Antibody Fv design against a Micromonospora flavin reductase

An arginine stood at the centre of the site, in a stretch of loop that also offered other arginines, a methionine, a proline and a leucine. The target was a flavin reductase from Micromonospora, possibly just one domain of it, and the binder was an antibody Fv. Nothing was measured experimentally: all structures and binding effects are computational predictions.

Target sequence: MRPRRAIPHVAMRPLWRCRNCGAEWPCQPARLSLLAEYEGNRVSLLVYLGALAIEAEGQLRQLNPDHEVDLYGRFTHWARAR

Starting Fv: VH: EVKLEESGGGLVQPGGSMKLSCAASGFDFSKYSMDWVRQSPEKGLEWVAEIDIKAQNYAIHYAESVKGRFTVSRDDSKSSVYLQMNSLRAEDTGIYYCSGGFFVYWGQGTLVTVSA VL: QVVLTQSPGIMSASPGEKVTITCSASSSISAMYWFQQKPGTSPKLWIYSTSKLVSGVPARFRGSGSGTSYSLTISRMEAEDAATYYCQQDSYYDTTFGGGTKLEIK

Residues are numbered sequentially along each chain, not by an antibody numbering scheme. In the starting model, that arginine, target R17, lay against heavy-chain F102 and light-chain Y33 and formed a salt bridge with light-chain D90. Heavy-chain E50 and D52 paired with target R19, while heavy-chain V104 covered target P14, L15 and L63. Light-chain CDR-L2 ran past target E24 and the segment from L63 to E68.

Round 1. Following heavy-chain V104->P / light-chain S91->G, the complex showed essentially unchanged predicted binding. Proline covered target P14, L15 and L63 as valine had, suggesting that either compact nonpolar residue suited this patch of the target. In CDR-L3, serine had only grazed target N20, and glycine came no closer than that to R19 and N20. Light-chain Y48 gained a hydrogen bond to target E68, without evident benefit. The starting design was retained.

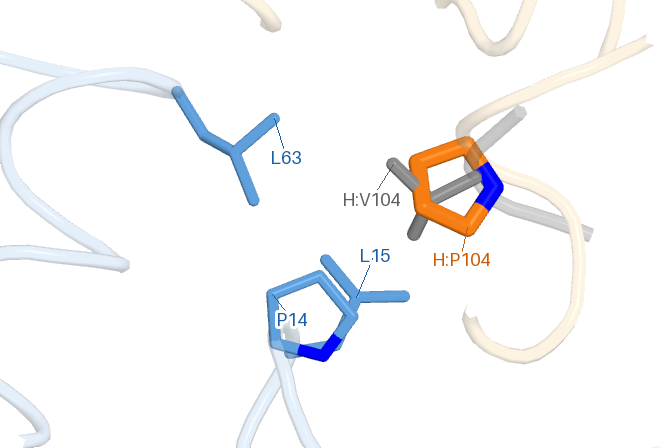
Heavy-chain V104->P beside target P14, L15 and L63, with the old side chain in gray, the new one in orange and target residues in blue. In every panel, a dashed line is a polar contact in that particular model; only those that persist from model to model count as bonds in the text.

Round 2. When introduced into this binder, heavy-chain Y32->F / Y105->M impaired predicted binding. Y32 in CDR-H1 had rested against target R13 and P14, and Y105 in CDR-H3 against P14. The variant could not be placed reliably, so its new contacts were unknown. Tyrosine rings pack well on proline, and losing the ring at 105 or the hydroxyl at 32 might have mattered, but the effects could not be separated. Both tyrosines stayed.

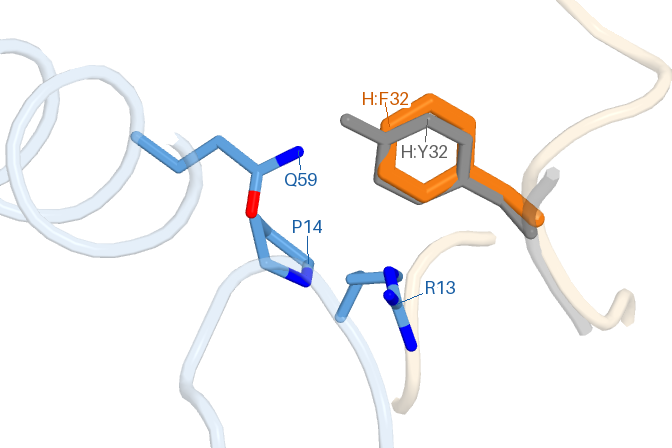
Heavy-chain Y32->F with target R13, P14 and Q59.

Round 3. By the model's reckoning, the heavy-chain K31->W / Q56->W variant was a weaker binder than the best design so far. Both original residues were peripheral, with K31 in CDR-H1 just reaching target R13 and Q56 in CDR-H2 brushing target P8 and V10. Tryptophan can bury a large surface if there is room for it, but this pair gave no trustworthy binding geometry. The faint original contacts did not explain the decline, and the pair was dropped.

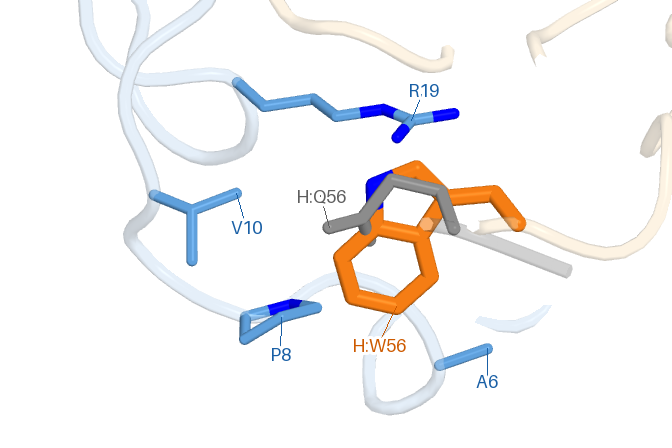
Heavy-chain Q56->W with target A6, P8, V10 and R19.

Round 4. Applied to the best design so far, light-chain D90->P was predicted to be roughly binding-neutral. This CDR-L3 position gave up its salt bridge to target R17, which proline hardly reached. Light-chain S30, Y33 and L45 also lost contacts with target A23, the G22 backbone and L15, respectively. Meanwhile, heavy-chain Q56 settled against target V10, and heavy-chain K31 against the like-charged R13. Either the new packing compensated or the salt bridge had been worth little. D90 remained in place.

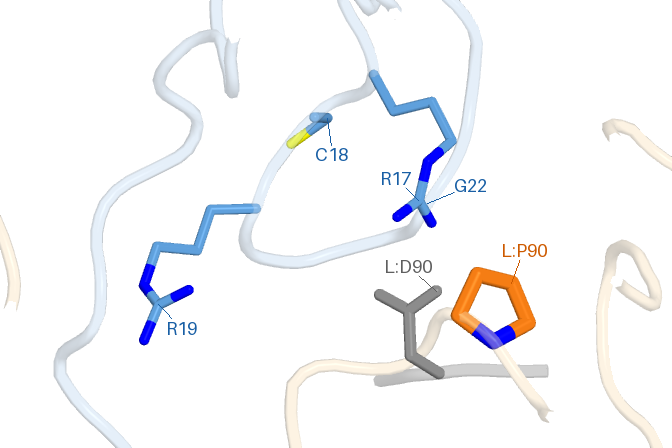
Light-chain D90->P with target R17, C18, R19 and G22.

Round 5. Following heavy-chain G101->V / light-chain Y33->H, predicted binding was severely impaired. Y33 in CDR-L1 had lain against target R17 and hydrogen-bonded to the backbone of target G22, whereas G101 in CDR-H3 had only skirted target R13 and P14. No dependable pose emerged for the variant. The shorter histidine might have been unable to do both jobs of the tyrosine, or a branched valine might have distorted a loop that needed glycine. Neither substitution was tested alone, and neither was kept.

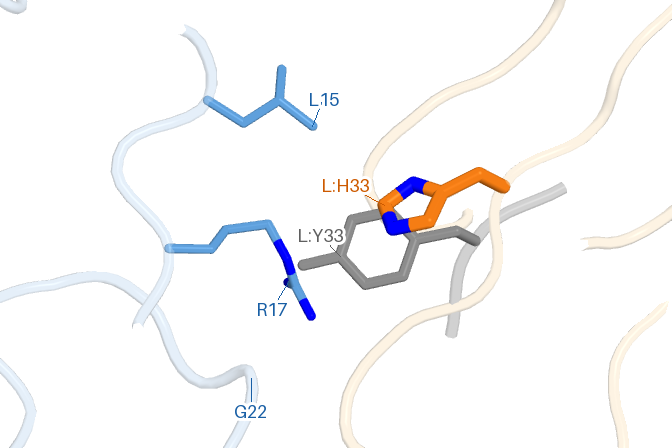
Light-chain Y33->H with target L15, R17 and G22.

Round 6. On its own, light-chain V54->L improved predicted binding to the target. Valine in CDR-L2 had fallen just short of the helical target residue L63, and leucine, longer by a carbon, made proper contact. The gain plausibly came from burying more of this hydrophobic side chain. Elsewhere, light-chain Y92 gained packing against target N20, and light-chain L45 lost its contact with target L15. This variant became the best design so far.

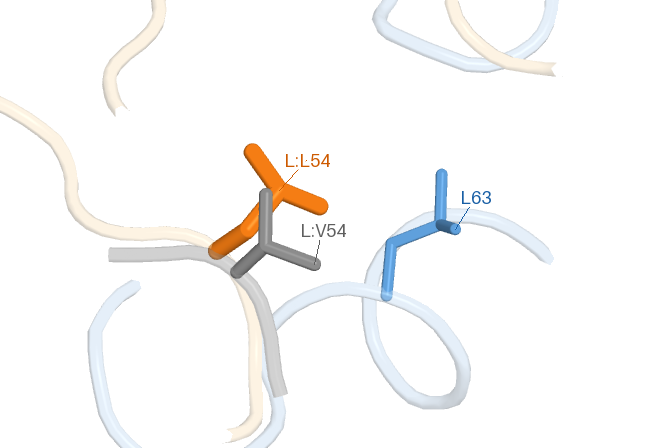
Light-chain V54->L with target L63.

Round 7. The model rated the light-chain S91->V variant about as good a binder as the best design so far. Serine had been at the edge of target N20, and valine only skimmed N20 and C21, so the added hydrophobic bulk apparently found little to bury. The salt bridge between light-chain K52 and target E68 disappeared in this model without an evident penalty. The substitution was not carried forward.

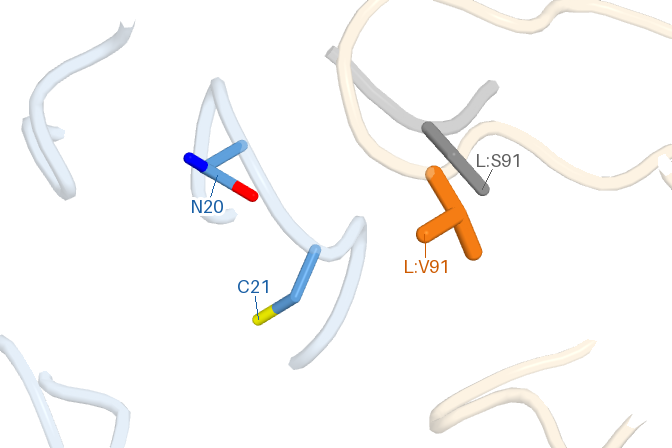
Light-chain S91->V with target N20 and C21.

Round 8. Applied to the best design so far, light-chain S91->G was also close to neutral for predicted binding. Now separated from its round 1 partner, glycine kept the same marginal contact with target N20 as serine. With neither a larger side chain nor the absence of one making a difference, position 91 appeared to contribute little to the interface. Serine was retained.

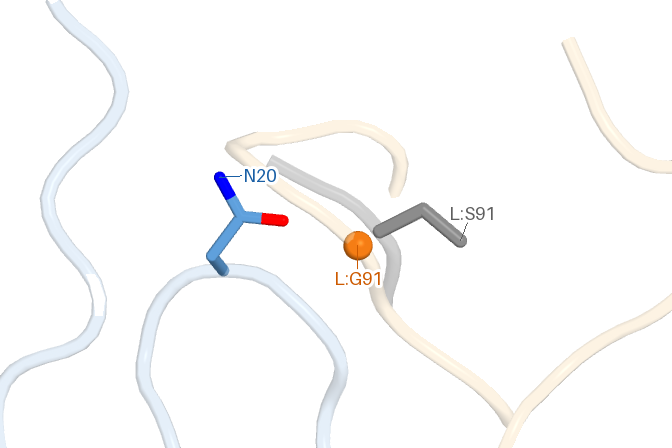
Light-chain S91->G with target N20.

Round 9. Following light-chain L53->W, the complex showed about the same predicted binding. This CDR-L2 residue hydrogen-bonded to target N64 through its backbone, an interaction that survived the change of side chain. The indole added packing against target H67, but that contact brought no clear advantage, perhaps because it was too exposed. L53 stayed.

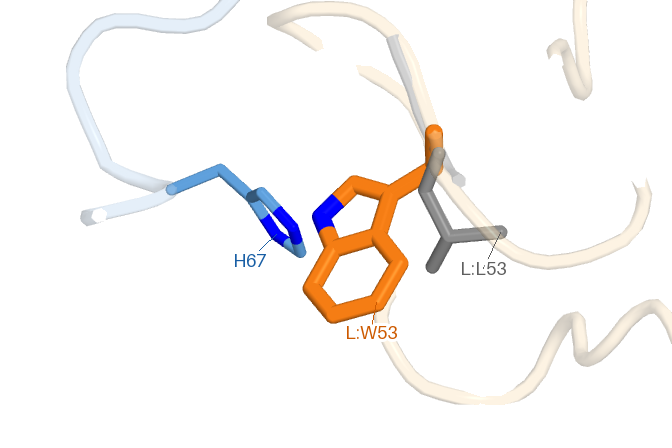
Light-chain L53->W with target H67.

Round 10. When introduced into this binder, light-chain K52->Q weakened predicted binding. The CDR-L2 lysine had formed salt bridges with target E24 and E68, although it also sat near the positive target R74. Neutral glutamine lost those bridges and made only glancing contact with target N64 and H67. Light-chain Y92 also lost its packing against target N20. The result suggested that attraction to the glutamates outweighed repulsion from R74, and the lysine was kept.

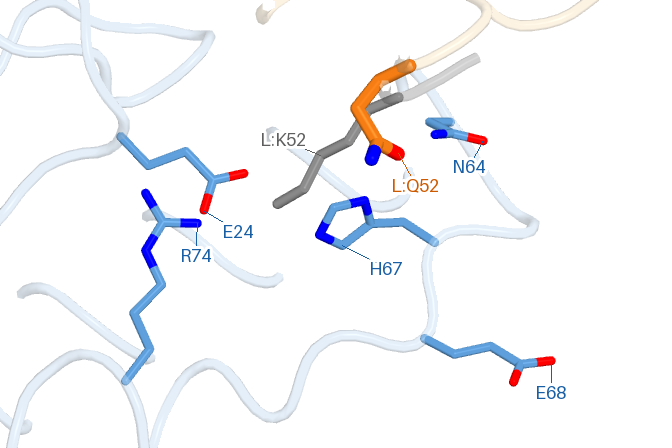
Light-chain K52->Q with target E24, N64, H67, E68 and R74.

Round 11. By the model's reckoning, the light-chain K52->R / S91->T variant roughly matched the best design so far as a binder. Arginine preserved the salt bridges to target E24 and E68, added packing against E24 and no longer showed the close approach to target R74. Threonine, like valine before it, stayed at the fringe of target N20 and C21. Taken with round 10, this pointed to positive charge as the useful property at position 52. Neither substitution was adopted.

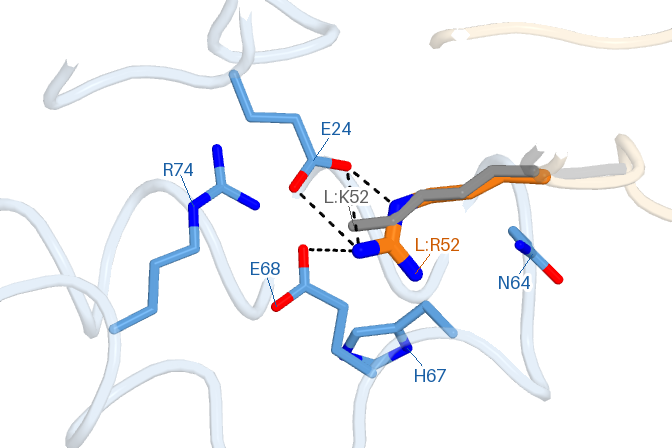
Light-chain K52->R with target E24, N64, H67, E68 and R74.

Round 12. Applied to the best design so far, heavy-chain F102->Y / light-chain S55->K favored binding in the prediction. In CDR-H3, tyrosine kept the ring's contacts with target M12 and R17 and added packing and a hydrogen bond to target R19. In CDR-L2, lysine preserved the main-chain hydrogen bond to target L63 and lay against target P65, which serine was not doing in the preceding design. Heavy-chain E50 and light-chain Y33 and L45 gained packing on target R19, G22 and L15, respectively. Against this, heavy-chain D52 lost its salt bridge to R19, light-chain Y33 a hydrogen bond to R17, and light-chain Y92 its contact with target I7. Either substitution could have supplied the benefit, and both were carried forward.

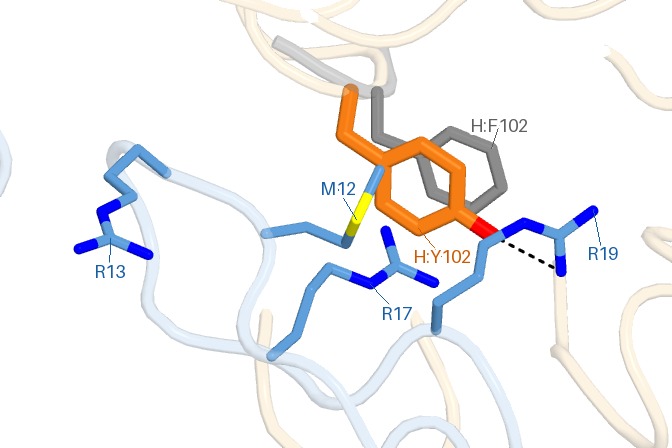
Heavy-chain F102->Y with target M12, R13, R17 and R19.

Round 13. Following light-chain D90->I, predicted binding was little changed. Aspartate had paired with target R17 and rested against target G22, while isoleucine made only a slight contact with target R19, and the binder shifted. Hydrogen bonds appeared from heavy-chain Y32 to target Q59 and from light-chain S49 to R17, and heavy-chain Q56 met target V10. Packing was lost between heavy-chain Y102 and R17, heavy-chain E50 and R19, and light-chain S30 and target A23. As in round 4, the salt bridge seemed dispensable when other contacts rearranged. The substitution was set aside.

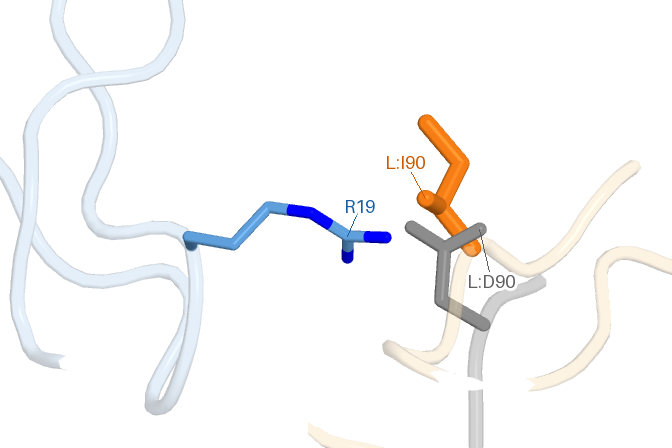
Light-chain D90->I with target R19, the old binder laid onto the new pose.

Round 14. When introduced into this binder, light-chain D90->N strengthened predicted binding. Asparagine replaced the salt bridge to target R17 with a hydrogen bond and also bonded to the backbone of target C18 and R19. An amide is about the size of the carboxylate but can donate as well as accept hydrogen bonds, which probably suited this loop better. Some nearby contacts were lost, including light-chain Y33 packing on target G22 and a hydrogen bond from light-chain Y93 to the target P8 backbone. The variant became the best design so far.

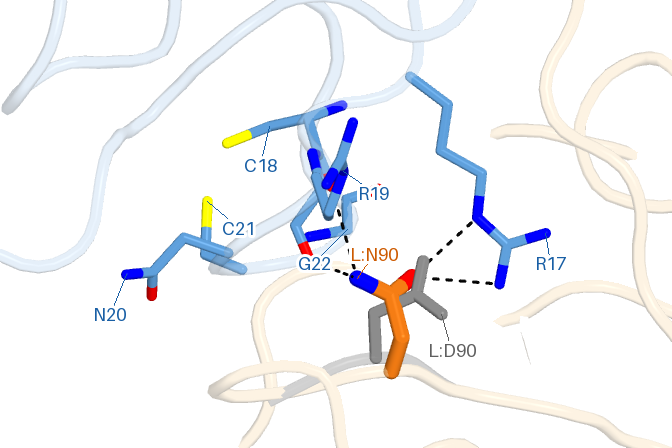
Light-chain D90->N with target R17, C18, R19, N20, C21 and G22.

Round 15. By the model's reckoning, the light-chain K52->H / N90->W variant was a much weaker binder than the best design so far. Histidine, shorter than lysine and mostly uncharged, lost the salt bridges to target E24 and E68 and only grazed target R17. Tryptophan lay against target M12 and R19 with a backbone hydrogen bond to R19, but gave up the bonds to R17 and C18. The binder shifted, and heavy-chain Y102 and light-chain Y33 both left R17. New contacts, including light-chain Y48 against R17, evidently did not compensate. Either substitution or both could have done the damage, and both were discarded.

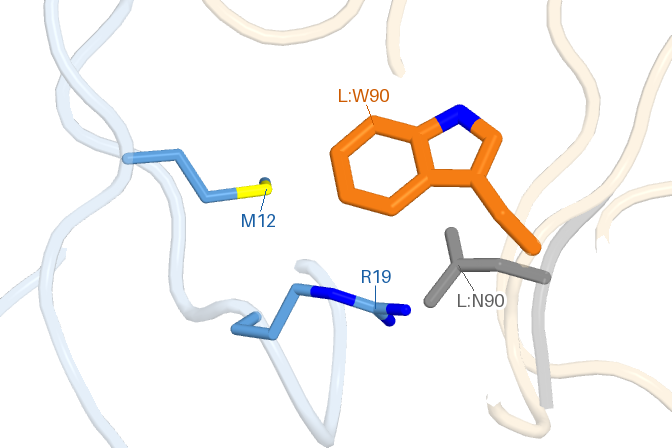
Light-chain N90->W with target M12 and R19, the old binder laid onto the new pose.

Round 16. Applied to the best design so far, light-chain N90->S strongly disfavored predicted binding. Serine lost the hydrogen bonds to target R17 and the C18 and R19 backbone, leaving only faint contacts with R17, N20, C21 and G22. It was probably too short to bridge the loop as asparagine had. That did not fully explain the size of the drop, since proline and isoleucine had also lacked those bonds yet matched aspartate in earlier designs. N90 was retained.

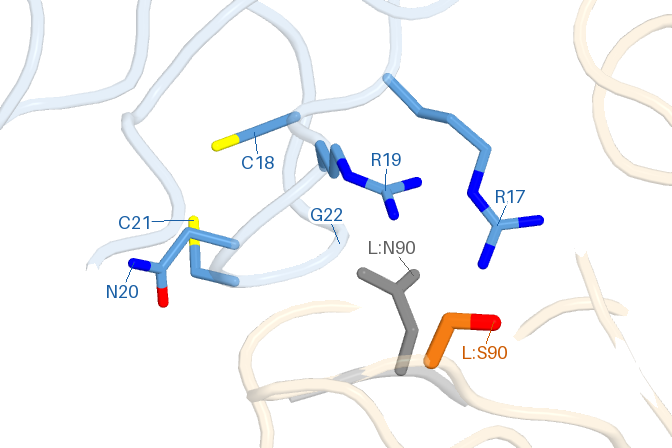
Light-chain N90->S with target R17, C18, R19, N20, C21 and G22.

The best design overall was the one from round 14, carrying heavy-chain F102->Y and light-chain V54->L / S55->K / D90->N. It was predicted to bind far better than the starting Fv, and its interface was modelled with confidence.

Final Fv: VH: EVKLEESGGGLVQPGGSMKLSCAASGFDFSKYSMDWVRQSPEKGLEWVAEIDIKAQNYAIHYAESVKGRFTVSRDDSKSSVYLQMNSLRAEDTGIYYCSGGYFVYWGQGTLVTVSA VL: QVVLTQSPGIMSASPGEKVTITCSASSSISAMYWFQQKPGTSPKLWIYSTSKLLKGVPARFRGSGSGTSYSLTISRMEAEDAATYYCQQNSYYDTTFGGGTKLEIK

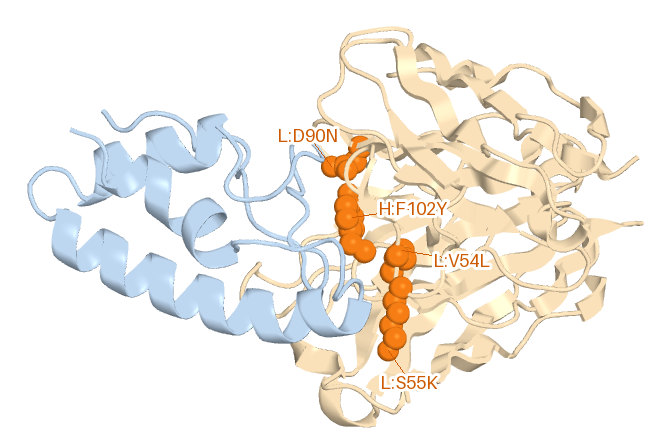
The whole final complex, with the target in pale blue, the binder in pale orange and the side chains that differ from the start as orange spheres.

The predictions favored a binder that surrounded target R17 with aromatic rings and neutral hydrogen-bonding groups. In the final model, heavy-chain Y102 and light-chain Y33 lay against it, while light-chain Q88 and N90 hydrogen-bonded to it. Asparagine, which also engaged the neighboring backbone, was the preferred residue at position 90. Target R19 kept its acidic partner in heavy-chain E50, and target P14 and L15 were covered by heavy-chain Y32 and V104 and light-chain L45 and Y48.

Along CDR-L2, the predictions favored a positive side chain at light-chain 52 for target E24 and E68, and leucine at 54 for target L63. Light-chain 53 and 55 hydrogen-bonded through their backbones to target N64 and L63. Lysine at 55 and tyrosine at heavy-chain 102 were supported only as a pair, and the Y102 hydrogen bond to R19 was absent from the final model. Light-chain 91 tolerated every small residue tried, and extra bulk at 53 added no clear benefit.

The clearest things to avoid, by these predictions, were glutamine at light-chain 52 and serine at light-chain 90. Heavy-chain Y32->F / Y105->M, heavy-chain K31->W / Q56->W, heavy-chain G101->V / light-chain Y33->H and light-chain K52->H / N90->W were also disfavored, though only as combinations.